Side-chain changes in a minibinder against a fibrinogen C-terminal domain-containing protein

The target was a fibrinogen C-terminal domain-containing protein from Eumetazoa.

Target sequence: MYVFCDMQTDQGGWIVIQKRIDGSVGFHRNWNEYKRGFGDKLSDYWLGLDIIHSLTSQGDYTLRIDMEDFAGSVRYAEYNKFVIGDEKDNFRLTVDQYSGDAGDTLRLHNNAQFSTKDRDNDNSRTHCAKSFKGGWWFNRCLHCNLNGEYFSDLSKAPRRQGEGILWSEWKLWEILKRVEMKIRLKIN

Starting binder sequence: MEIVLFLVKDKKKGKRLKKKFQKNEDWDVVLYKPIEMKKELALSIQVLDEDEEEVKKELEKEKN

Computed backbone of the complex, before any changes:
């Protein structure tokens, strides 16, 4: 199995599980695509829920999220506990032990199951993945969505709040320019 | 679902409004800390599409 590694951030050793840098790959994908992974490891991609579950269920992983806005500012969030459940539990998210400067937004999605446009496992009476696009751990519905629709500049930003690549405790509903999700075996 | 955003200058007012709107089990209500160098807090209310206008009307009463 070949994975893309970040050898530069915080002394390296990160397995990159998701990347949004240029909008070259659509993320409004179905359940099986999110299971298997998609995209291009040199551009935008998603590693796959099956692989992420396999890794995080067999080791203690830290999740790091690197984010950049359209002004060139960068921030990050880390979760020293990151695990997703198996498919029988719809890849349920567990995160804990936040650190960073972007704000602890992913905690608001803790214990949510994964949903895609063809698989509604959210905590809403509505289908969040269809409404806001992308595959994510929607609750009712979101406070972040790193798998949201990519927009190349702020002039193209959607009028509707909640669409796009978002991290509410940093930029509210303003779309982000770049994001990466990566995991590493827990140092401590 | 639709997201209604309302800015408040006073943390006590923000907490009161959060409590007021949390009563609806279908809505998700969060009061965010001031973002960047701004003084205002953001109250975010995620509501069903049919409830959006009701919530906006209630918030209009709070703009004074």
């Amino acid at each position: 199995m070949y994975v893309f590694c970040d050898m530069q951030t915080d002394q390296g050793g990160w397995i990159v599980i998701q990347k949004r840098i240029d909008g070259s790959v659509g993320f409004h994908r179905n359940w099986n695509e999110y299971k298997r992974g998609f995209g291009d490891k040199l551009s935008d991609y998603w590693l796959g829920l099956d692989i992420i579950h396999s890794l995080t269920s067999q080791g203690d992983y830290t999740l790091r999220i690197d984010m950049e806005d359209f002004a060139g500012s960068v921030r990050y969030a880390e979760y020293n506990k990151f695990v997703i459940g198996d498919e029988k539990d719809n890849f349920r998210l567990t995160v804990d032990q936040y650190s960073g400067d972007a704000g602890d937004t992913l905690r608001l999605h803790n214990n949510a199951q994964f949903s895609t446009k063809d698989r509604d496992n959210d905590n809403s009476r509505t289908h969040c993945a269809k409404s806001f696009k992308g595959g994510w751990w929607f609750n009712r519905c979101l406070h972040c969505n790193l798998n949201g629709e990519y927009f190349s500049d702020l002039s193209k930003a959607p009028r509707r709040q909640g669409e796009g690549i978002l991290w509410s405790e940093w930029k509210l509903w303003e779309i982000l320019k770049r994001v990466e999700m990566k995991i590493r075996l827990k140092i401590n | 679902m639709e997201i209604v955003l309302f800015l408040v200058k006073d943390k006590k007012k923000g907490k009161r409004l959060k409590k007021k709107f949390q009563k609806n089990e279908d809505w998700d209500v969060v009061l965010y800390k001031p973002i960047e160098m701004k003084k205002e807090l953001a109250l975010s209310i995620q509501v069903l599409d049919e409830d959006e206008e009701e919530v906006k009307k209630e918030l209009e009463k709070e703009k004074n």

All structures and outcomes were computed by prediction, and none was measured in a laboratory.

1. Q46L, in the binder's third strand, decreased predicted affinity relative to the starting design. The glutamine had hydrogen-bonded to the backbone of target C141 and L142, and the leucine candidate could not be placed reliably. Leucine has no polar side-chain atoms, so the loss of these bonds was a likely cause.

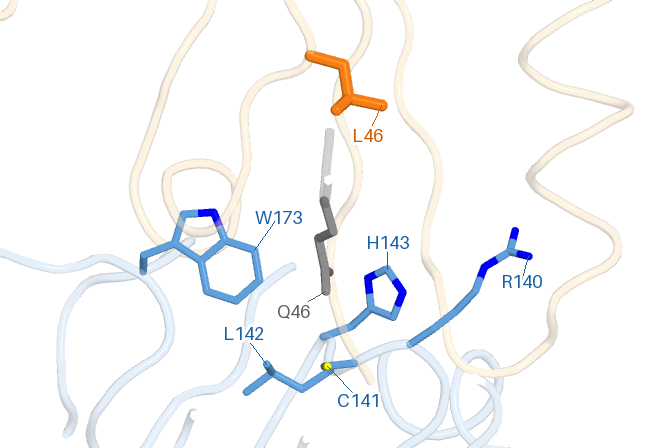
Q46L overlaid on the earlier pose near target C141 and L142, with the old side chain in gray, the new one in orange and target residues in blue. In every panel, a dashed line is a polar contact in that particular model; only those that persist from model to model count as bonds in the text.

2. E2R, in the first strand, produced a large increase in predicted affinity. The glutamate had formed a salt bridge with target R160, whereas the arginine lay against R160 despite their like charges. Arginines can stack, but this exchange alone did not readily explain the gain. A binder loop also shifted: P34 met target L172, while I35 left L172 for target A102 and made a backbone hydrogen bond with target E169. This candidate became the running best.

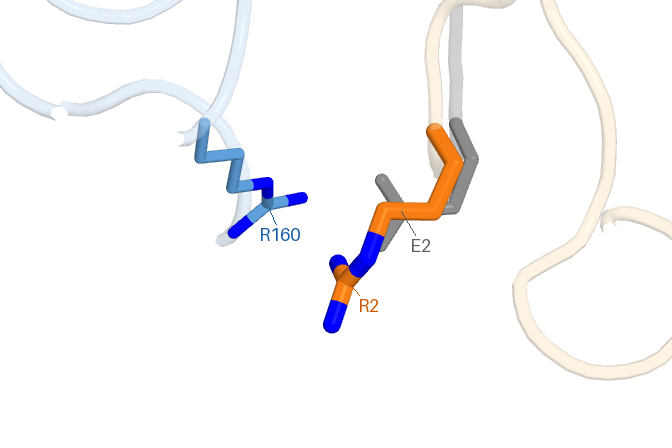
E2R beside target R160.

3. Predicted affinity fell with D28N, in the second strand. The aspartate had rested against target R140 and hydrogen-bonded to target H143. Asparagine kept both contacts and added a bond to the R140 backbone, but the binder's P34 and I35 lost their recently gained contacts. Removing a negative charge beside R140 may have cost more than the extra bond supplied.

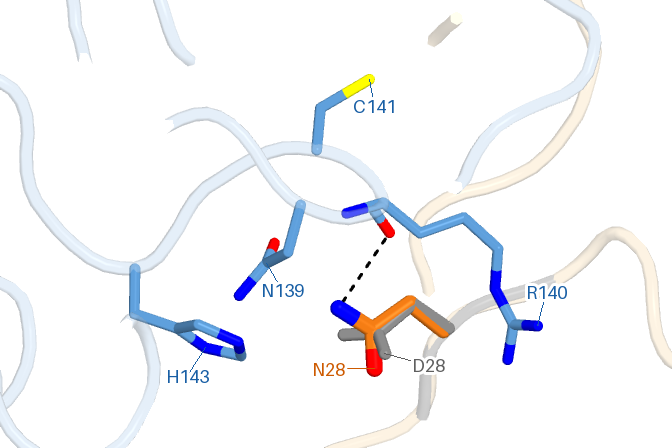
D28N with target N139, R140, C141 and H143.

4. I35Q, in the loop after the second strand, sharply decreased predicted affinity. Isoleucine had touched target A102 while its backbone bonded to that of target E169, and the candidate had no dependable bound structure. Glutamine can make the same backbone bond, which suggested that the branched, nonpolar side chain helped seat the loop.

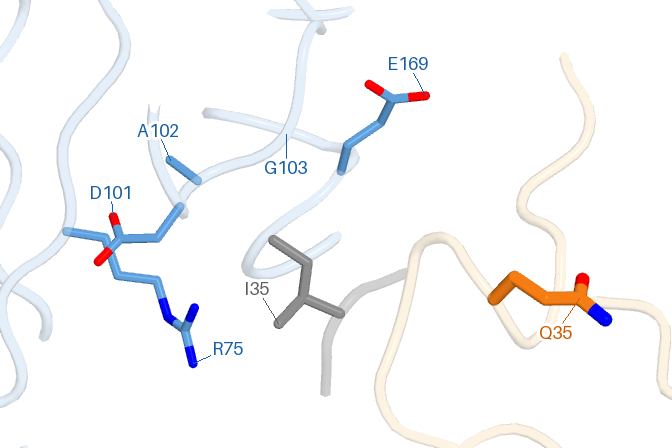
I35Q overlaid on the earlier pose, near target R75, A102 and E169.

5. V30G, in the second strand, lowered predicted affinity. Valine had lain against target H143, and glycine made no lasting contact. Binder Y32 lost its hydrogen bond to target S168 and its packing with E169, and binder E36 lost a salt bridge to target R75. New contacts, from binder L5 to target L172 and from binder I35 to target R75 and W170, did not compensate. Valine favors strands, so flexible glycine may also have loosened this segment.

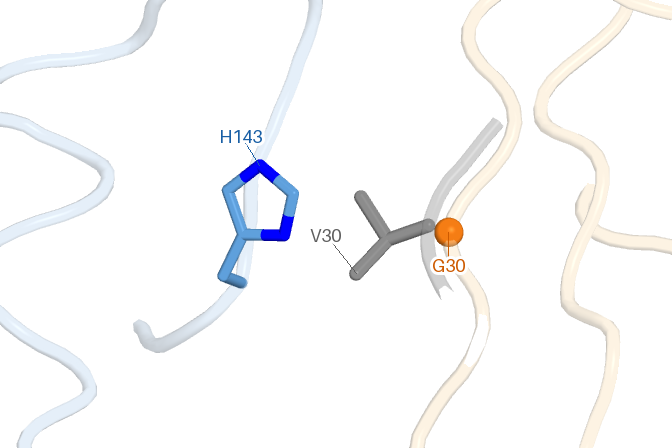
V30G beside target H143.

6. With I3L+A42I, in the first and third strands, predicted affinity dropped steeply. I3 had nestled against target F132, Q161 and W173, and A42 against target L172. The candidate's placement was uncertain. Both changes kept nonpolar character, so altered branching at position 3 or added bulk at position 42 may have spoiled a close fit, but their effects could not be separated.

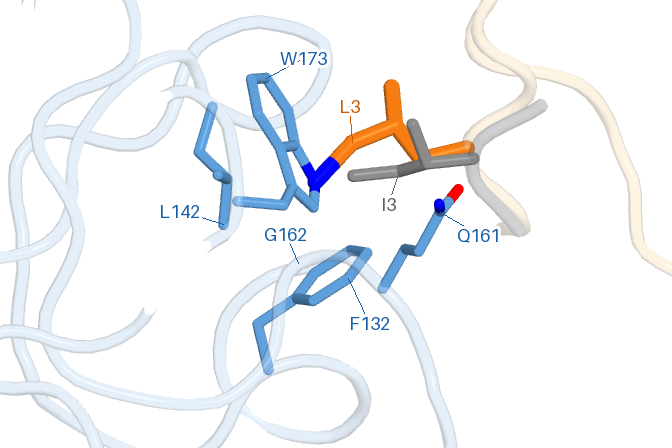
I3L with target F132, L142, Q161, G162 and W173.

7. Q46R caused a large decrease in predicted affinity. The glutamine's bonds to the backbone of target C141 and L142 gave way to a complex that could not be modelled with confidence. Arginine can donate hydrogen bonds, but it is longer and would bring a positive charge near target R140. Together with Q46L, this suggested that the site needed a polar group of a particular shape.

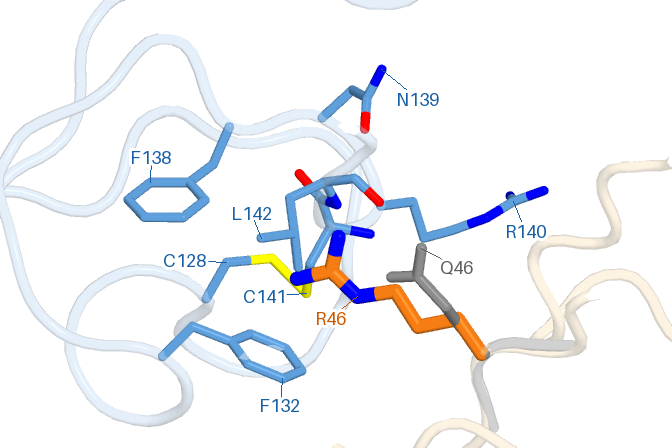
Q46R overlaid on the earlier pose, near target F132, R140, C141 and L142.

8. I35R likewise decreased predicted affinity by a wide margin. No reliable arrangement replaced the isoleucine's contacts with target A102 and E169. Although target D101 and E169 offered negative charges nearby, arginine fared as poorly as glutamine had. Both results were consistent with a preference for a compact hydrophobic side chain.

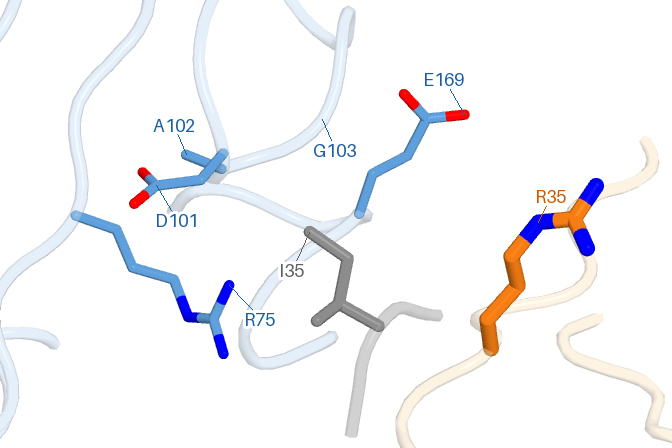
I35R overlaid on the earlier pose, near target R75, D101, A102 and E169.

9. M37D, in the same loop, left predicted affinity essentially unchanged, and the running best was retained. Methionine had only grazed target L172, and aspartate had no persistent partner. Binder P34 lost its contact with L172, while I35 traded target A102 and E169 for K171 and L172. Position 37 thus appeared peripheral, and the loop seemed able to sit in more than one way, which made its shifts a doubtful explanation for the E2R and D28N outcomes.

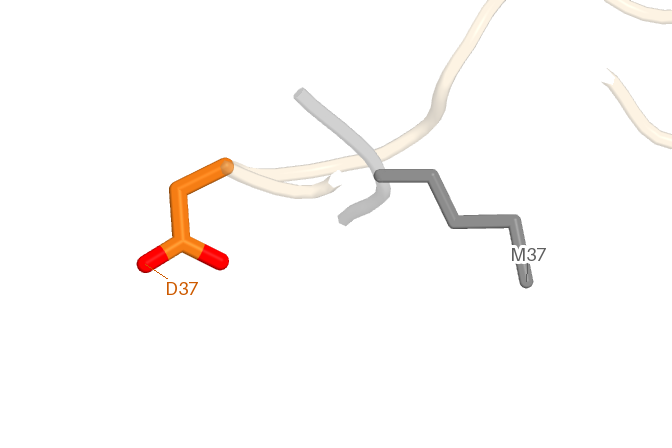
M37D with the old binder overlaid on the new pose and no target residue near enough to be drawn.

10. A large fall in predicted affinity followed M1F+Y32H. At the binder's N-terminus, M1 had fitted against target T126, F132 and C141, with a backbone hydrogen bond to R160. In the second strand, Y32 had hydrogen-bonded to target H143 and S168 and lain along S168, E169, L172 and W173. The candidate lacked a trustworthy pose. Phenylalanine is stiffer than methionine and histidine has less reach than tyrosine, so either change, or both, could have been responsible.

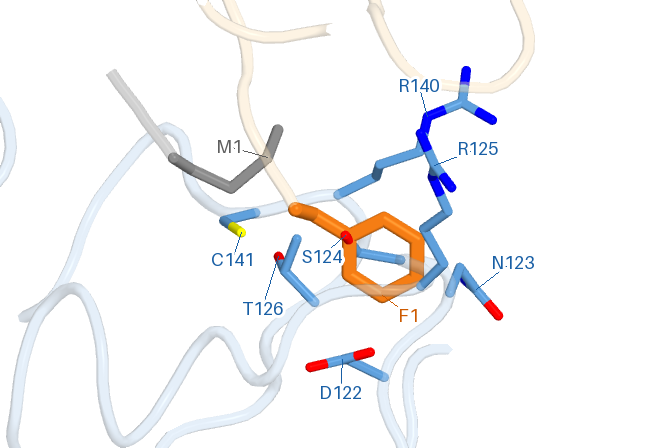
M1F overlaid on the earlier pose, near target S124, T126, R140 and C141.

11. M1W also greatly reduced predicted affinity. Methionine's contacts with target T126, F132, C141 and R160 had no counterpart that could be assigned with confidence. This single change suggested that the site suited a slender, flexible chain better than a bulky ring, a reading compatible with the candidate containing M1F.

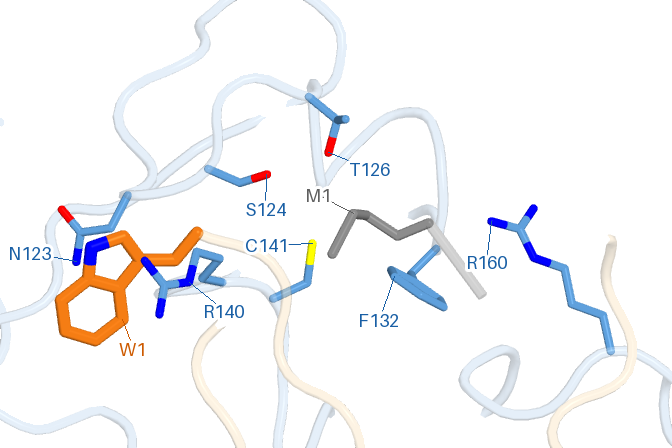
M1W overlaid on the earlier pose, near target T126, F132, C141 and R160.

12. Predicted affinity decreased markedly with Q46N, and the binding arrangement was again unresolved. Asparagine keeps glutamine's amide but is one methylene shorter, and may have been unable to reach the backbone of target C141 and L142. The three substitutions at position 46 together pointed to a need for both the amide and its reach.

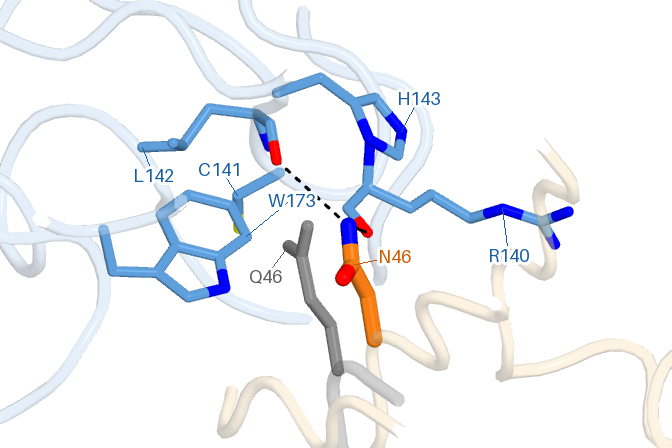
Q46N with target R140, C141, L142, H143 and W173.

13. D28E+P34L led to a steep decline in predicted affinity. D28 had contacted target R140 and H143, and P34, in the loop, had touched target L172. The candidate could not be positioned reliably. Glutamate preserved the charge but moved it outward, while leucine removed proline's restraint on the backbone. Neither change was tested alone, so the cause remained open.

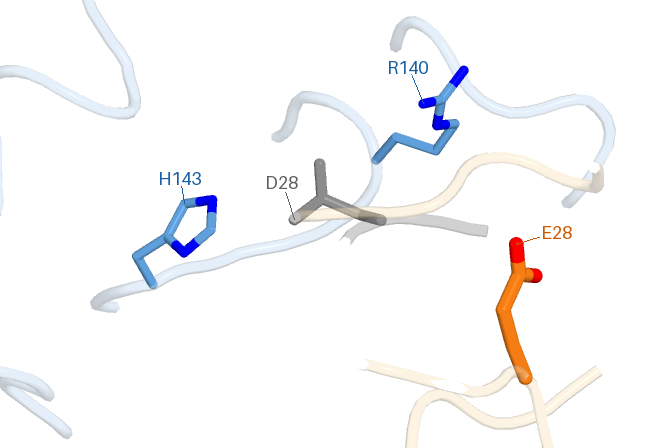
D28E overlaid on the earlier pose, beside target R140 and H143.

14. Y32R+E52Y increased predicted affinity substantially. R32 kept the tyrosine's hydrogen bonds to target H143 and S168 and its packing against S168 and L172. It gave up contact with target W173 but formed a salt bridge with E169. Position 52, in the second helix, had no stable target contact before or after. Elsewhere, binder L5 gained target L172 and I35 gained target W170, while V30 lost target H143. Binder E36 lost its salt bridge to target R75 and exchanged its earlier hydrogen bond to W170 for one between backbones. The new charge pair was a plausible source of the gain, although Y32R was not tested alone. Both changes were carried forward into the running best.

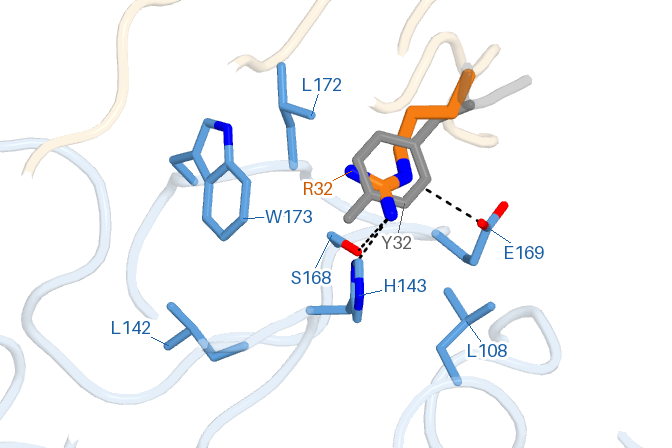
Y32R with target H143, S168, E169, L172 and W173.

15. D49W, in the second helix, strongly decreased predicted affinity. Aspartate had made only marginal contact with target R160, and the tryptophan candidate had no credible pose. So slight a contact did not explain the result, though the added bulk or the loss of a negative charge near R160 might have contributed.

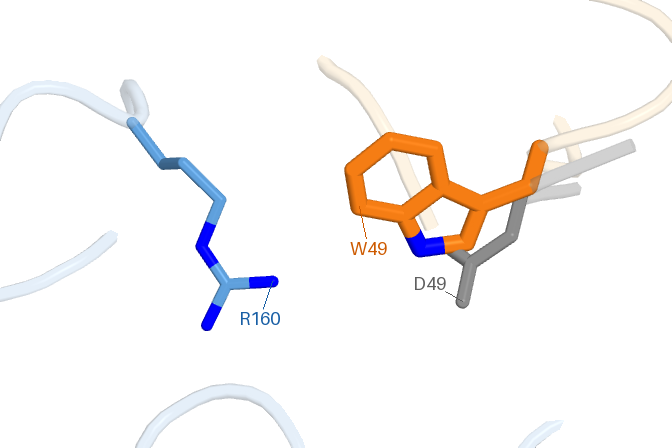
D49W beside target R160.

The best design overall was candidate 14, which carried E2R+Y32R+E52Y. Its modelled interface was confident, and its predicted affinity was far above that of the starting design.

Final binder sequence: MRIVLFLVKDKKKGKRLKKKFQKNEDWDVVLRKPIEMKKELALSIQVLDEDYEEVKKELEKEKN

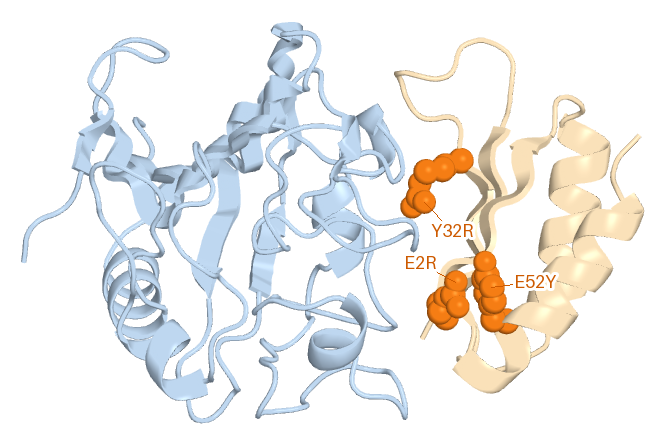
The final complex, with the target in pale blue, the binder in pale orange and side chains that differ from the start as orange spheres.

The predictions favored a binder that covered the target's hydrophobic residues with closely fitting side chains: flexible M1 against T126, F132 and C141, branched I35 against A102 and W170, and I3, L5, P34 and small A42 across F132, L172 and W173. Of these positions, only 1 and 35 were tested by single changes.

Among polar contacts, the predictions favored glutamine at binder position 46 for the backbone of target C141 and L142, and arginine at position 2 beside target R160. Arginine at position 32, alongside Y52, suited target H143, S168 and E169. The final model also kept salt bridges from binder D26 to target R125 and from binder E36 to target K171. D28 and V30 were preferred to asparagine and glycine, respectively, although neither stood out in the final interface. The changes to avoid, on these predictions, were tryptophan at positions 1 and 49, long polar side chains at 35, and a nonpolar, charged or shorter residue at 46.